Designing a minibinder against sarcosine oxidase subunit gamma

The target is sarcosine oxidase subunit gamma from Sphingomonadales.

Target sequence: MILPGNATVTDATSIIALPAAPLHALEIWSNPQDLATRVHKALGFALPPMNRSAGNAAITLLRYEPTVWLVEGDTSVLADTLGDDGALTAIGGGIVRFRIAGPGWRELLLEGGVFDTSPAALPVGATAATVIDHVGVRLFATSEDACIVYVPASYAQSLHHFWEEALPLLGA

Starting binder sequence: DSERDERILFILLRILRLIKNFPDQVEFAYDKLERYADADDEDDEDGKEFREEYIAEIERVFQHFRERMLELLLQLEEALREDQ

Every structure and binding outcome here is a computed prediction, and nothing has been measured.

The first variant applies K20R+N21Q+F28I to the starting binder, which serves as the baseline. In its first helix, Lys20 rests against the target's His134, Asn21 hydrogen bonds to the target backbone at Gly112, and Phe28 covers the target strand of Ala129, Thr130 and Val131. The combination is predicted to be strongly deleterious and is dropped. No reliable binding arrangement emerges. Isoleucine may cover the strand less well than a flat ring, or the longer glutamine may miss its backbone partner, but the effects cannot be separated.

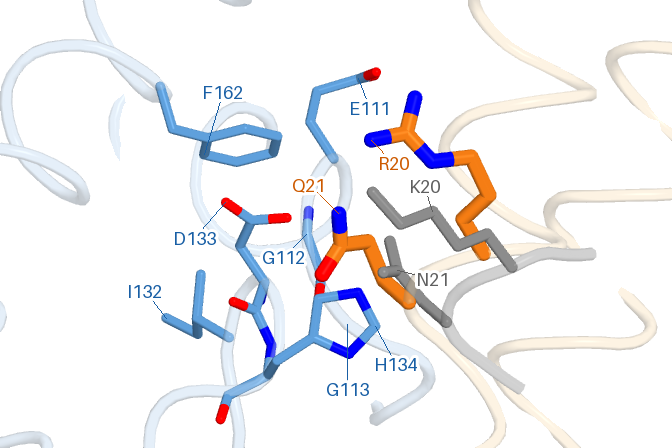
N21Q and K20R are laid onto the baseline pose near target Gly112 and His134, with old side chains gray, new ones orange and target residues blue. In every panel, a dashed line is a polar contact in that particular model; the text goes by what most predictions agree on, which may be fewer bonds.

R17Q replaces a binder arginine that lies against the target's Phe162. This is expected to hurt, so Arg17 stays. Gln17 hydrogen bonds to the target backbone at Gly112, and the binder shifts. Its Asn21 and Gln25 find new backbone partners, but its Phe10 and Arg14 lose contacts with target Leu169, and its Phe22 leaves target Val114. The new hydrogen bonds apparently do not repay what the shift costs.

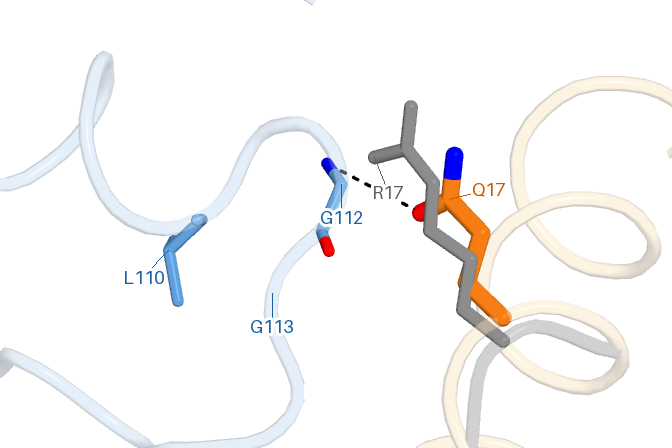
R17Q is shown near target Leu110, Gly112 and Gly113, with the old binder laid onto the new pose.

In the binder's second helix, H64T replaces a histidine that touches target Val114, Phe115 and Asp116 and hydrogen bonds to the Phe115 backbone. The replacement is predicted to be beneficial, and the variant becomes the baseline. Thr64 still meets Val114 and Phe115, though without the hydrogen bond. A compact side chain may sit more comfortably against this loop, but the contacts alone do not explain the gain.

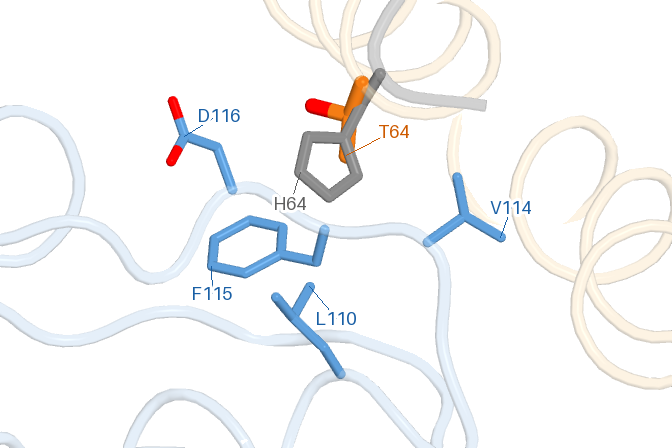
H64T is shown beside target Val114, Phe115 and Asp116.

The next variant is R14M+D24P+E57D. Binder Arg14 forms salt bridges with target Glu107 and Glu111, Asp24 hydrogen bonds to target His134, and Glu57 grazes target Ala129. Together the replacements are expected to hurt badly, and none is kept. Met14 hardly reaches Glu111, Pro24 touches His134 without a hydrogen bond, and Asp57 has no lasting partner. Lost charge pairing is a plausible cause, as is the tendency of proline to distort a helix.

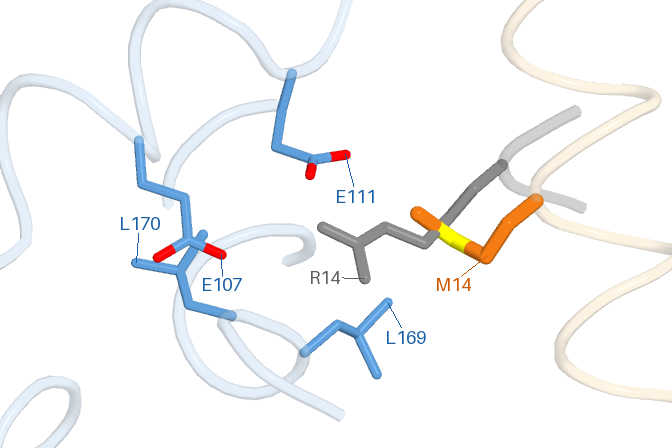
R14M is shown with target Glu107, Glu111 and Leu169.

R60N changes a second-helix arginine that makes no persistent contact with the target. The prediction is neutral, and the baseline keeps Arg60. Asn60 has no steady partner either, which suggests that this position contributes little to the interface.

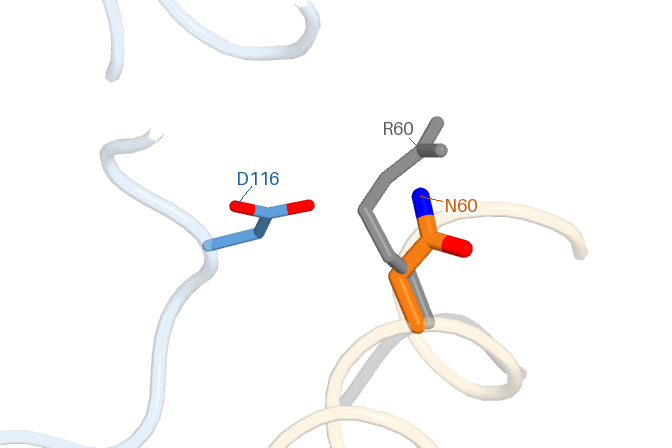
R60N is shown with target Asp116.

In K20G+Q25K+Y54F, the binder gives up Lys20, which touches target His134, and Tyr54, which touches target Met50 and Pro66. It also gives up Gln25, which hydrogen bonds to the target's Thr130 and Val114 backbone. This variant is predicted to be strongly deleterious and is discarded. The binder can no longer be placed with confidence. An amide both donates and accepts hydrogen bonds whereas lysine only donates, and glycine tends to destabilize helices, so either change could contribute.

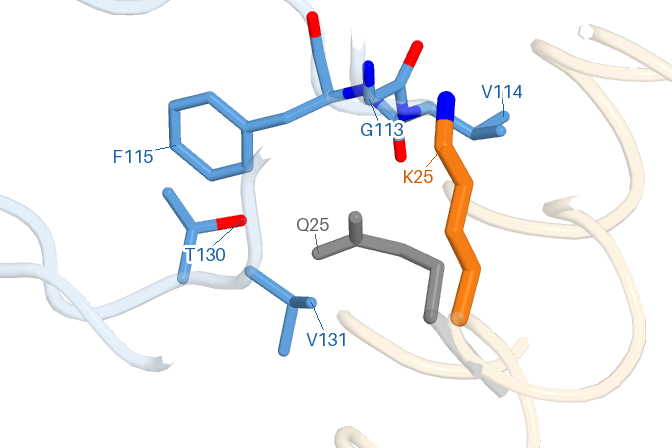
Q25K is laid onto the baseline pose near target Val114, Thr130 and Val131.

F65N replaces a binder phenylalanine that only brushes target Val114. It is expected to hurt severely, and Phe65 is retained. Asn65 actually makes fuller contact with Val114, while binder Lys20 loses target His134. These small changes hardly account for the result. The ring may help hold the binder's own helices together, a job for which a small polar residue is poorly suited.

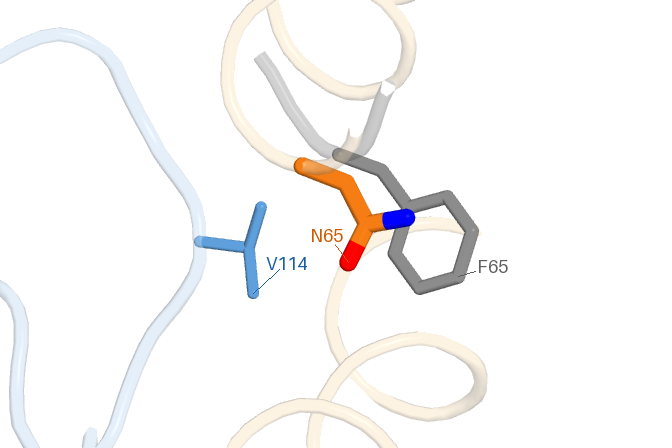
F65N is shown next to target Val114.

R14I+L18N+Y54N alters three binder residues: Arg14, paired with target Glu107 and Glu111; Leu18, against target Val114; and Tyr54, against target Met50 and Pro66. The prediction is strongly deleterious, leaving the baseline unchanged. No dependable complex is obtained. Isoleucine cannot form salt bridges, and the asparagines offer polar groups to hydrophobic partners, so the chemistry is probably mismatched at several sites.

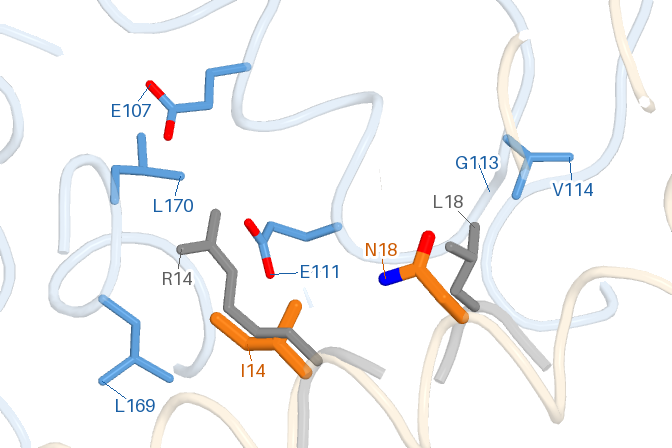
R14I and L18N are shown with target Glu107, Glu111 and Val114.

Q75K replaces a second-helix glutamine with no steady target partner. The change is expected to help and joins H64T in the baseline. Lys75 makes no lasting contact in this model, but binder Arg68 gains a salt bridge to target Glu107, and binder Gln25 now touches target Phe115. The benefit may be indirect, perhaps because added positive charge suits the acidic patch formed by the target's Glu107 and Glu111.

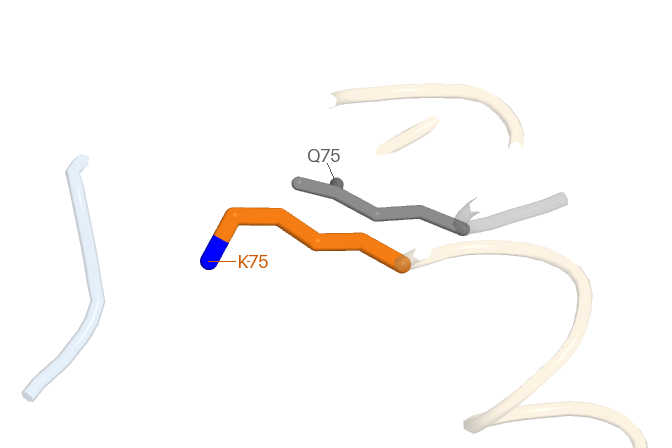
Q75K is shown with no target residue close enough to draw.

Y36A+E57A+V61T acts on binder Tyr36, which lies against target Pro66, Glu57, which skims target Ala129, and Val61, which meets target Val114. It is predicted to be deleterious and is not adopted. Neither alanine holds a target contact, and Thr61 only grazes Val114. Binder Arg14 and Gln25 also lose some contacts. Reduced nonpolar contact at positions 36 and 61 is a reasonable explanation.

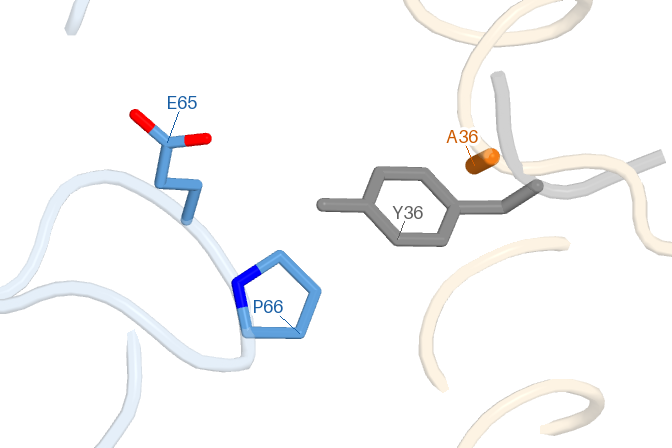
Y36A is shown near target Glu65 and Pro66.

F10E+F28R+F65R puts charges in place of three binder rings. Phe10 touches target Leu169, Phe28 spans target Ala129 to Val131, and Phe65 now rests on target Val114. The set is expected to hurt greatly, and all three rings stay. Glu10 still meets Leu169, but Arg28 retains only Val131, and Arg65 scarcely reaches Val114. Charged groups are costly to remove from water, and these largely nonpolar surfaces probably offer little in return.

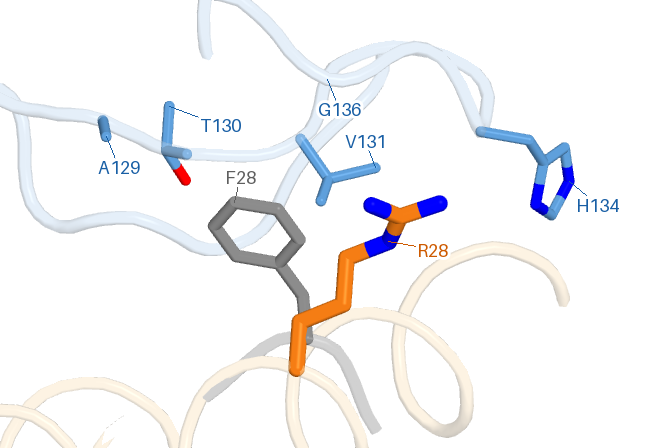
F28R is shown with target Ala129, Thr130 and Val131.

E53Q removes the charge from a binder glutamate in marginal contact with target Met50. It is predicted to be neutral and is not carried forward. Gln53 lightly touches target Met50 and Asn51, while binder Gln25 loses target Val131. The negative charge at position 53 seems to matter little.

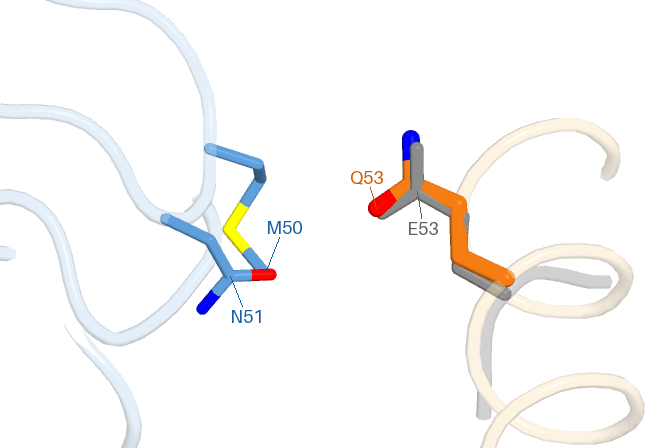
E53Q is shown beside target Met50 and Asn51.

Next comes R14W+Y36W+E57M. Binder Arg14 pairs with the two target glutamates and hydrogen bonds to the target backbone at Leu169, Tyr36 meets target Pro66, and Glu57 just reaches target Ala129. The variant is predicted to be strongly deleterious, and the baseline stands. Its position on the target is too uncertain to assign contacts. The tryptophans may be too bulky, and, like methionine and isoleucine, tryptophan cannot supply the charge of Arg14.

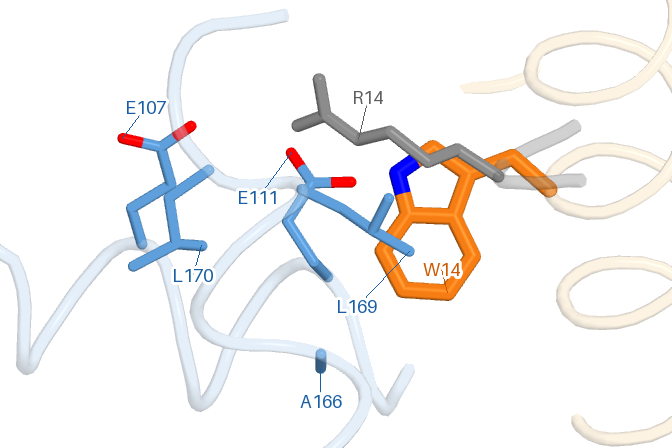
R14W is shown with target Glu107, Glu111 and Leu169.

F22L+Q25M+V61Y changes three binder residues that all touch target Val114, with Gln25 also hydrogen bonding to its backbone and to target Thr130. These replacements are expected to hurt substantially and are set aside. Leu22 loses contact, Met25 touches Val114 without either hydrogen bond, and Tyr61 meets target Phe115 instead. Binder Leu18 also leaves Val114, and binder Phe50 leaves target Met50. The cluster around Val114 appears to need particular shapes and polar partners as well as hydrophobicity.

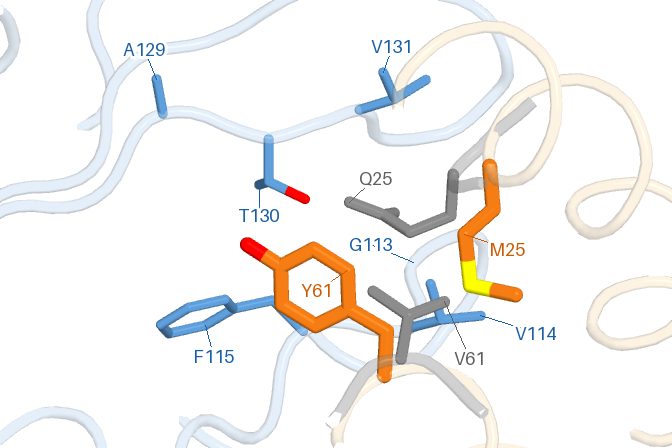
Q25M and V61Y are shown with target Val114, Phe115 and Thr130.

Q25N+E53M+R60N shortens binder Gln25, which touches target Val114, Phe115 and Val131 and makes the same two hydrogen bonds. It also replaces Glu53, at the edge of target Met50, and Arg60, which has no steady partner. The combination is predicted to be beneficial, and all three replacements enter the baseline. Asn25 preserves both hydrogen bonds and lies against target Gly113 and Val114, while Met53 settles against Met50. Asn60 remains free, and binder Phe65 loses its contact with Val114. Since R60N alone is neutral on an earlier baseline, the gain probably comes from the shorter amide, the new nonpolar contact, or both.

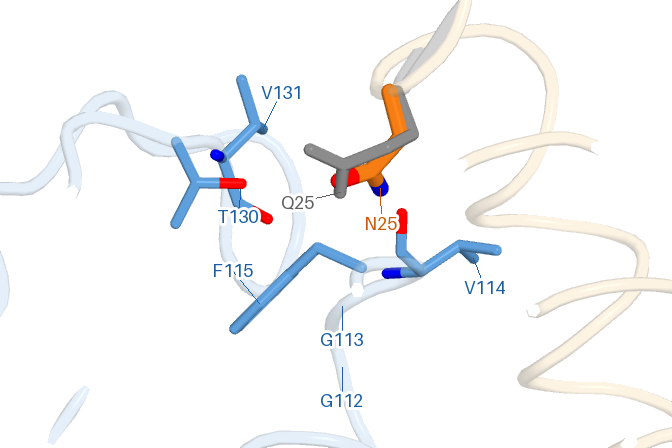
Q25N is shown with target Gly113, Val114 and Thr130.

N25D+F28V+R68E replaces the binder's Asn25, bonded to target Val114 and Thr130, its Phe28, lying across target Ala129 to Val131, and its Arg68, which pairs with target Glu107 and Glu111 and touches target Leu110. The variant is expected to hurt severely and is rejected. It yields no trustworthy binding arrangement. Glu68 would probably be repelled by the glutamates, Asp25 lacks the amide's hydrogen bond donor, and Val28 offers less surface, though their separate shares are unknown.

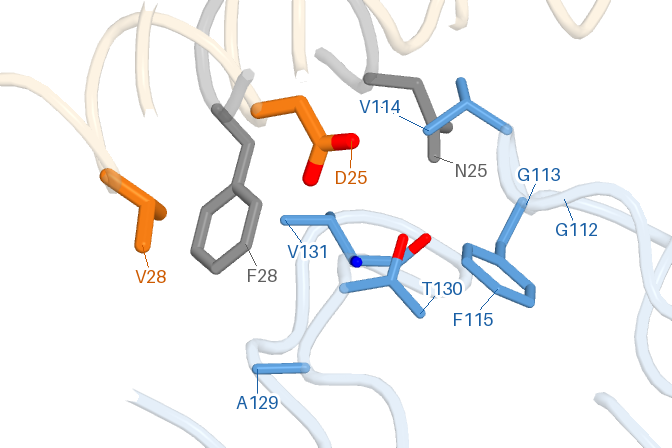
N25D and F28V are shown with target Val114, Ala129, Thr130 and Val131.

The best design overall carries Q25N+E53M+R60N+H64T+Q75K. It is predicted to be a large improvement on the start, with a confidently modelled interface. In this model, binder Thr64 and Lys75 also hydrogen bond to the target backbone, at Asp116 and Ala172 respectively.

Final binder sequence: DSERDERILFILLRILRLIKNFPDNVEFAYDKLERYADADDEDDEDGKEFREMYIAEIENVFQTFRERMLELLLKLEEALREDQ

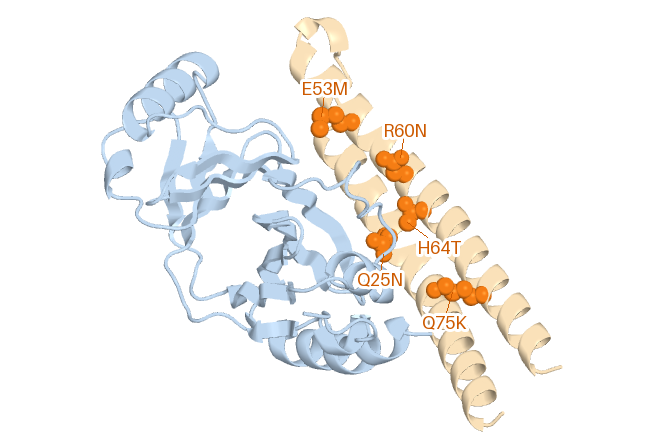
The whole final complex is shown with the target pale blue, the binder pale orange and side chains that differ from the start as orange spheres.

The predictions favor a binder that surrounds target Val114 with nonpolar side chains, here Leu18, Phe22 and Val61, and places threonine in preference to histidine at position 64. At binder position 25 they favor a neutral amide that hydrogen bonds to both the target's Val114 backbone and Thr130. The target's Glu107 and Glu111 are best met by positive charge from binder Arg14 and Arg68, with Lys75 a helpful addition. The favored design also lays Phe28 across the target strand from Ala129 to Val131, sets Phe10 against target Leu169 and Arg17 against target Phe162, and covers target Met50 and Pro66 with Tyr36, Phe50, Met53 and Tyr54.

The predictions disfavor removing or reversing the binder's charges at positions 14 and 68, putting small or charged residues in place of its interface rings, and introducing glycine or proline into its first helix, although these lessons rest on combined replacements. Single replacements argue directly for keeping the binder's Arg17 and Phe65, even though Phe65 has little contact with the target.